The target was an SMI1/KNR4 family protein from Actinomycetes. Its binding site was a mostly helical surface, where a patch of aromatic and aliphatic side chains lay among serines and charged residues.

Target sequence: MKERLTWPVLLGMAISTKGEMEQQGNYLGGVTLPREKAAELAVVDFERSIGEVLPSSYRSFLLHANGWEEFFYTMDLFGLPELLGRGKWRHASFLLQTYSDEGDLCDSGLEIDGLIPVAANQGRDLVVTVREGWPGAGATVWFDGGVIGRFSDFQEFFEHVVDMERAYLARGSSKP

Starting nanobody: EVQLVESGGGLVQAGGSLRLSCVASGITLGNGLTAWYRQPPGNERDWVATIYGGGTEYADSVKGRFTVSRDNAKNTLYLQMNSLEPEDTATYYCWDFKKNIWGQGTLVTVSS

The two are predicted to dock like this:
Amino acid sequence: MKERLTWPVLLGMAISTKGEMEQQGNYLGGVTLPREKAAELAVVDFERSIGEVLPSSYRSFLLHANGWEEFFYTMDLFGLPELLGRGKWRHASFLLQTYSDEGDLCDSGLEIDGLIPVAANQGRDLVVTVREGWPGAGATVWFDGGVIGRFSDFQEFFEHVVDMERAYLARGSSKP
Amino acid sequence: EVQLVESGGGLVQAGGSLRLSCVASGITLGNGLTAWYRQPPGNERDWVATIYGGGTEYADSVKGRFTVSRDNAKNTLYLQMNSLEPEDTATYYCWDFKKNIWGQGTLVTVSS
């Protein structure tokens, strides 16, 4: 059996990893913290406004951290403020349309109407999750000019980034 | 065909007011999540205001001066802009979350 790590543990691991990277002088992203959790009522109000529940993994993330600015380099993980239009949502919305227009969504078996942006930078990085009520709900896909990662849900994506950062740390710490 | 069409832009003196409209067709706005953005000349599109079932949200730069509202009988989103300043000069767009669709925009020019 492999029980999934809880969000408090994952957030703690991510914070610790970034602190270690900063001390080594390695920059894979800014040294930032996750935002305070979203109130459950705020999540419910948002869900009512879009007529559906959020995919469970991403929803659970919001209940522990309402986004995280510069989680990986300049990539933000979106909270409710971004979903309501703040921050990098504007650019994520344009990226989603761009990937659709260029055929990248279709080539990946995705439909633009079935996706919610959940992370982005100001470049080409876009992370989307499949909406409830669509085939593969909760599946999370990372684009950077094309698909560079596919994940069963948002938590798997998050874990992947932490794993990459820890692998990078291990290479740096092996120096004499 | 889902379409959002903005109107009400124009030239106005600093300190003046304008009301923008965004008429939706092919989609019912209802209590859904919709927003106003603006793109100043030579700059990126910036978020202005959002209306949704949980209320309204405003960018700090417009809070207290702009009011977003909705008339569901007319399927229309509004932006009331008061105390306009030259920095408010931009093309204003409406946007719908559910379909990720933008209007074509309406230009607001605020002269000093």

Residues are numbered sequentially along each chain, not by an antibody scheme. The nanobody's CDR loops covered the target's Phe46, Ile50, Leu84 and Trp89, while its framework reached Arg90 and Ser93. All structures and effects on binding described here were computed, so however believable they look, they remain predictions.

The first candidate, Phe97Val in CDR3, scored far below the starting design. The binder's phenylalanine had nestled against the target's Phe46, Ile50 and Trp89, and with valine no reliable complex was predicted. The short, branched side chain probably could not span that hydrophobic patch.

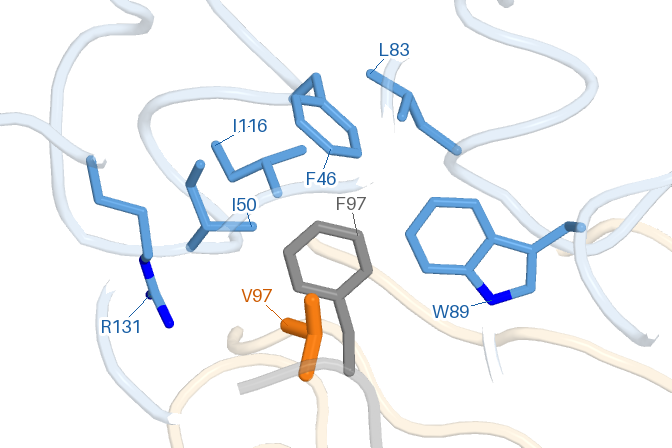
Phe97Val, with the old side chain in gray, the new one in orange and target residues, including Phe46, Ile50 and Trp89, in blue. Each close-up shows one of several predicted models, with close polar atoms joined by dashes; only those that persist from model to model count as bonds in the text.

Tyr52Asp, in CDR2, also scored far below the start. The tyrosine had rested on the target's Ser49 and Leu84, whereas the variant could not be placed with confidence. Trading a broad ring for a small charged group beside a leucine likely removed useful packing.

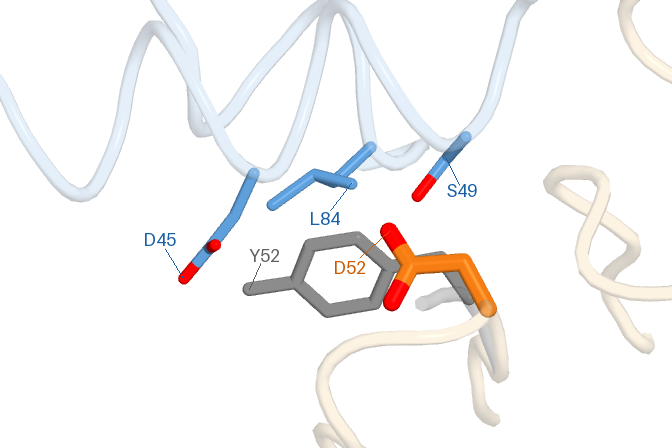
Tyr52Asp laid onto the earlier pose, near target Asp45, Ser49 and Leu84.

The CDR2 pair Gly53Leu/Gly55Asn scored above the start and became the best design so far. Gly53 had offered a backbone hydrogen bond to the target's Ser49; leucine instead lay against Asp45, Arg48 and Ser49. Binder position 55, previously without a stable contact, now grazed Asp45. The added leucine surface was a plausible source of the gain, but this candidate could not separate the two substitutions.

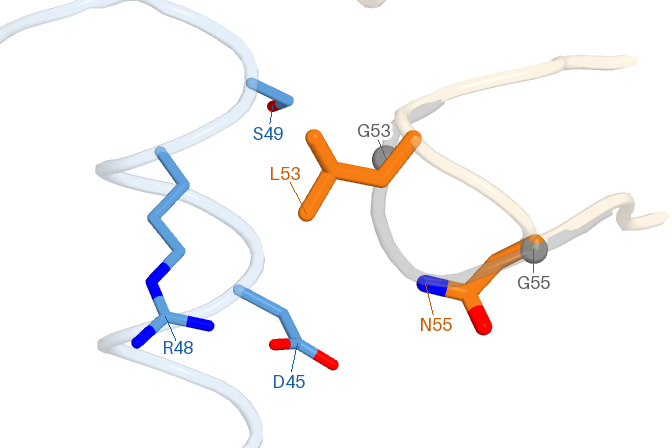
Gly53Leu/Gly55Asn beside target Asp45, Arg48 and Ser49.

Made on that new background, Asn55Asp scored far below it. The asparagine's light touch on the target's Asp45 disappeared. Aspartate is nearly the same shape but negatively charged, so repulsion between the two carboxylates may explain why such a marginal position mattered.

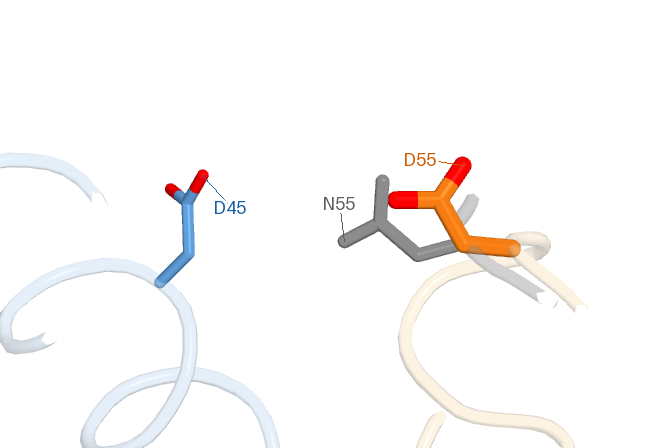
Asn55Asp and the target's Asp45.

Next came Tyr52Phe/Lys98Arg, which scored far below the best design so far. Tyr52 had contacted the target's Ser49 and Leu84, and the backbone of Lys98 in CDR3 had hydrogen-bonded to its Arg131. The variant had no dependable pose. Either the missing hydroxyl or a bulkier positive group near Arg131 could have been responsible, conservative as both changes looked.

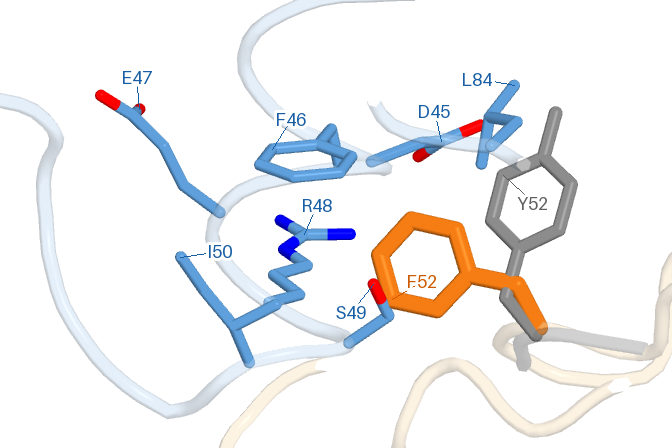
Tyr52Phe laid onto the earlier pose, with target residues including Asp45, Ser49 and Leu84.

Gly32Glu/Leu53Thr, spanning CDR1 and CDR2, likewise scored far below the best design so far. Glutamate only brushed the target's Ser49, as glycine had. Threonine kept contact with Arg48 and Ser49 and hydrogen-bonded to the Ser49 backbone, but no longer reached Asp45. The new bond apparently did not make up for the shorter reach, the replacement of a flexible glycine, or both.

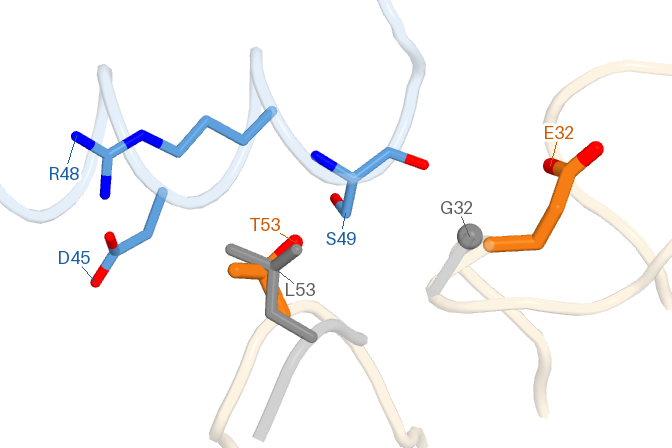
Gly32Glu/Leu53Thr with target Asp45, Arg48 and Ser49.

With Gly32Ser/Leu33Arg in CDR1, the nanobody scored far below the best design so far. Leu33 had sat against the target's Phe46, Ile50 and Leu84, its backbone bonded to that of Ser49. The variant docked differently: Ser32 had no lasting contact, while Arg33 touched Ile50, hydrogen-bonded to its backbone and came close to the target's Arg131. Lost hydrophobic packing and neighbouring positive charges were both likely costs.

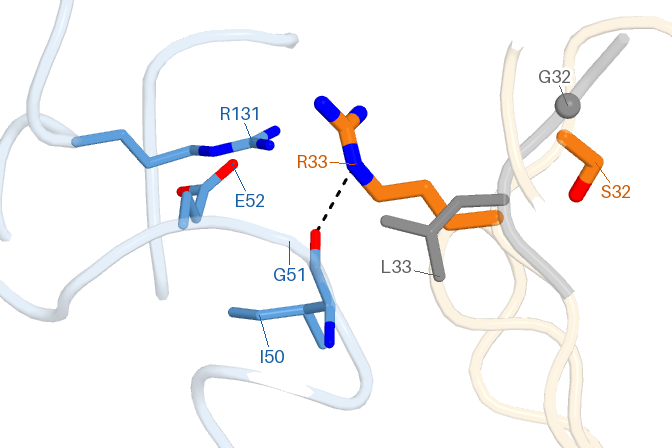
Gly32Ser/Leu33Arg, with the old binder laid onto the new pose, near target Ile50, Gly51, Glu52 and Arg131.

Asn55Ser scored below the best design so far, though by less than aspartate had. Serine also lost the faint contact with the target's Asp45, but brought no negative charge. That fit a modest benefit from asparagine's reach and an additional penalty for an acid.

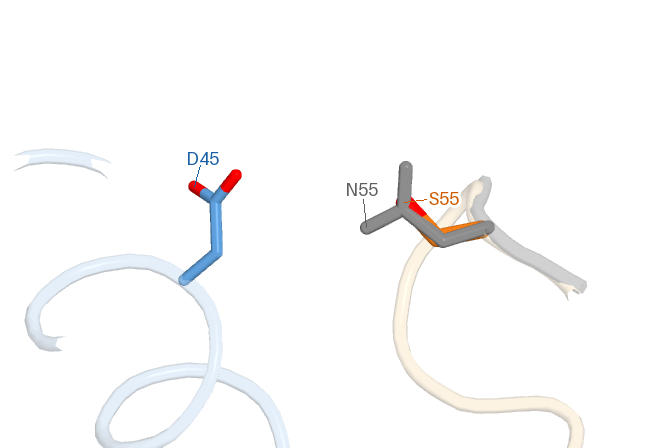
Asn55Ser and the target's Asp45.

Thr34Ser, in CDR1, scored above the best design so far and was carried forward. Neither residue made a steady contact with the target, although elsewhere the binder's Lys99 gained packing against the target's Asp113. Removing a methyl group may have let the loops settle differently, but direct contacts did not explain the result.

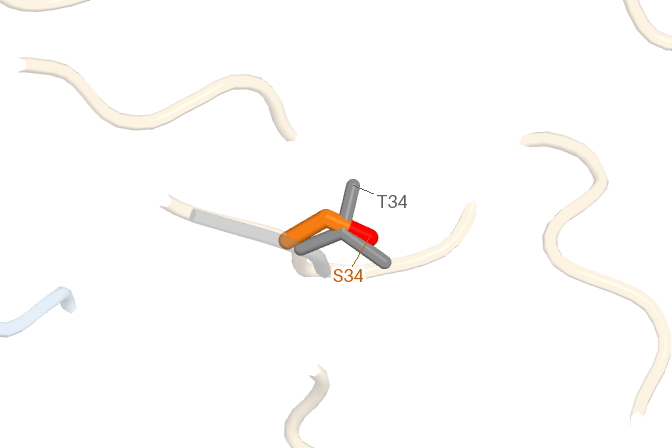
Thr34Ser, with no target residue close enough to be drawn.

Against this updated design, Leu53Val/Tyr58Phe scored far below. Valine still met the target's Arg48 and Ser49 but lost Asp45, while binder position 58 skimmed Arg86 with either ring. The echo of threonine at position 53 suggested that leucine's length mattered, although neither replacement was tested alone.

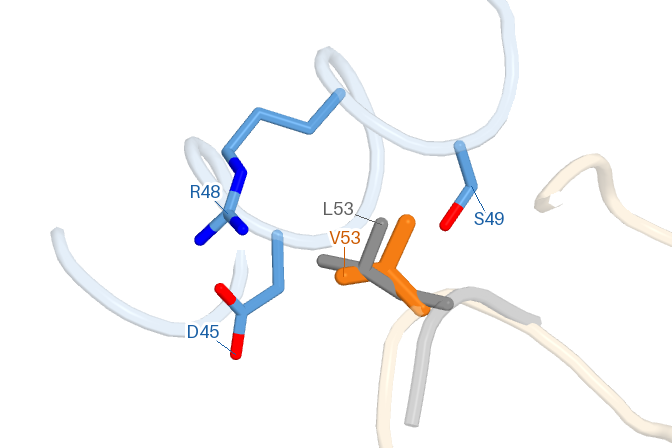
Leu53Val beside target Asp45, Arg48 and Ser49.

Tyr52His scored far below the best design so far. Histidine retained the tyrosine's target partners, Ser49 and Leu84, yet the packing between binder Lys99 and target Asp113 was lost. A smaller, more polar ring may have covered the same residues less effectively, or shifted how the nanobody sat.

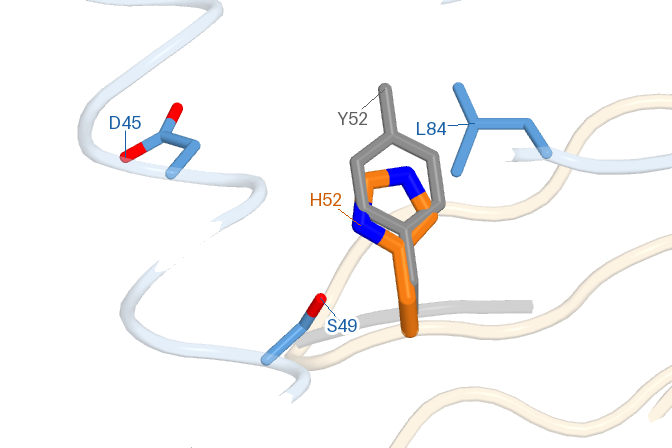
Tyr52His with target Asp45, Ser49 and Leu84.

Leu33Val scored above the best design so far and took its place. Valine stayed against the target's Phe46 and Leu84 while giving up Ile50, so extra contact was not the explanation. Perhaps a compact hydrophobic side chain fit more comfortably here, with the binder's Phe97 still covering Ile50.

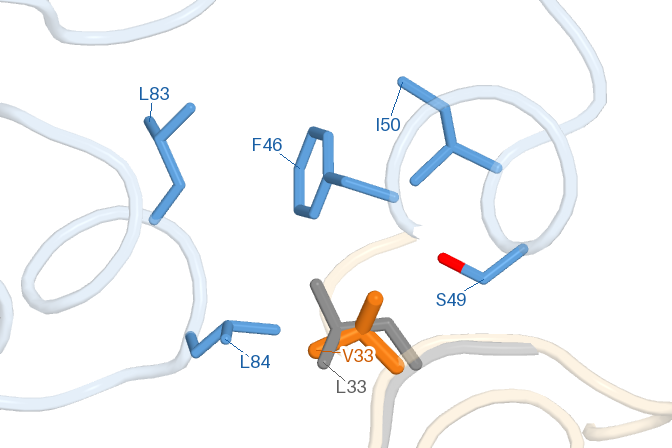
Leu33Val among target residues including Phe46, Ile50 and Leu84.

Val33Tyr/Asn100Thr scored far below that valine-bearing design. Val33 had contacted the target's Phe46 and Leu84, and Asn100 in CDR3 had hydrogen-bonded to both the backbone and side chain of its Ser93. No convincing complex emerged after the change. Tyrosine may have crowded the hydrophobic patch, threonine may have missed those bonds, or both.

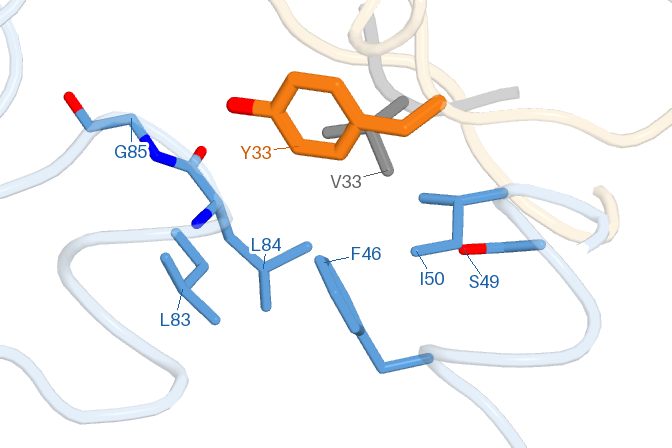
Val33Tyr with target residues including Phe46, Ile50 and Leu84.

The combination Gly32Gln/Phe97Asp scored far below the best design so far. Gly32 had only grazed the target's Ser49, but Phe97 had been lodged among Phe46, Ile50, Trp89 and Ile116. The variant's placement was uncertain. Burying a carboxylate among those side chains would be expected to be costly, though the glutamine might also have contributed.

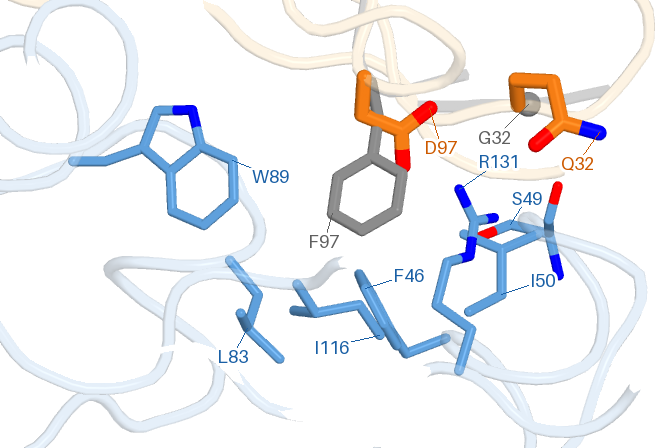
Gly32Gln/Phe97Asp laid onto the earlier pose, near target Phe46, Ser49, Ile50, Trp89 and Ile116.

In CDR3, Trp95Leu scored far below the best design so far. Tryptophan had pressed against the target's Trp89, which leucine scarcely reached. The binder's Phe97 also changed partners, leaving Phe46, Ile50 and Ile116 for Leu84 and Gly85. The large indole ring therefore seemed both to supply contact and to keep Phe97 positioned on the target.

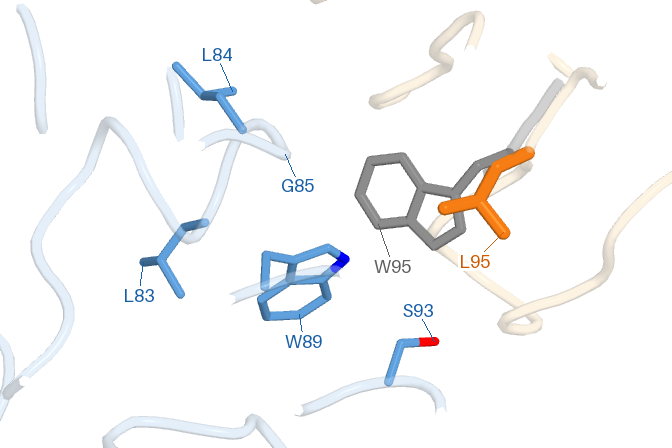
Trp95Leu with target residues including Leu84, Gly85 and Trp89.

Val33Leu/Tyr52Arg scored far below the best design so far. Val33 and Tyr52 had shared the target's Leu84, also touching Phe46 and Ser49 respectively, and the variant yielded no trustworthy pose. Since earlier designs had docked with Leu33, the flexible, charged arginine was the likelier cause.

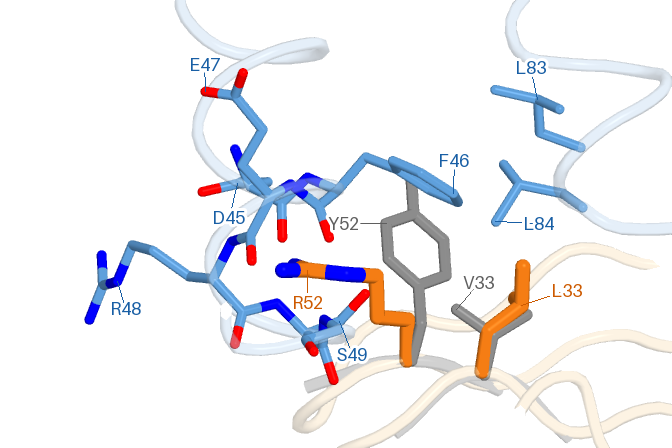
Val33Leu/Tyr52Arg laid onto the earlier pose, with target residues including Phe46, Ser49 and Leu84.

The best design overall carried Leu33Val/Thr34Ser/Gly53Leu/Gly55Asn. It scored far above the starting nanobody, and its interface was predicted with confidence.

Final nanobody: EVQLVESGGGLVQAGGSLRLSCVASGITLGNGVSAWYRQPPGNERDWVATIYLGNTEYADSVKGRFTVSRDNAKNTLYLQMNSLEPEDTATYYCWDFKKNIWGQGTLVTVSS

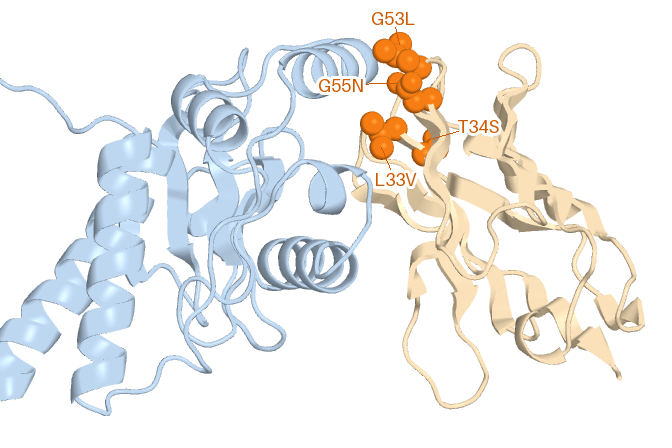
The final complex, with the target in pale blue, the binder in pale orange and the side chains that differ from the start as orange spheres.

For this target, the predictions favored a binder built around aromatic packing: Phe97 against the target's Phe46, Ile50, Trp89 and Ile116, Trp95 against Trp89, and Tyr52 across Ser49 and Leu84. Beside these they preferred a compact hydrophobic valine at binder position 33 and a leucine at 53, long enough to reach the target's Asp45. Neutral asparagine did best at 55, and serine helped at 34 without steadily touching the target.

Polar contacts completed the modelled interface. The binder's Glu44 and Lys99 formed salt bridges with Arg90 and Asp113, its Asn100 and Trp102 hydrogen-bonded to Ser93, and its Tyr37 and Thr50 bonded to the target backbone, though none of these was varied alone. The predictions argued against shrinking the aromatic anchors, putting charge on the hydrophobic patch or placing an acid near the target's Asp45. Less certainly, because the evidence came from paired substitutions, they also discouraged a bulky residue at binder position 33, a short branched one at 53 and the replacement of Gly32.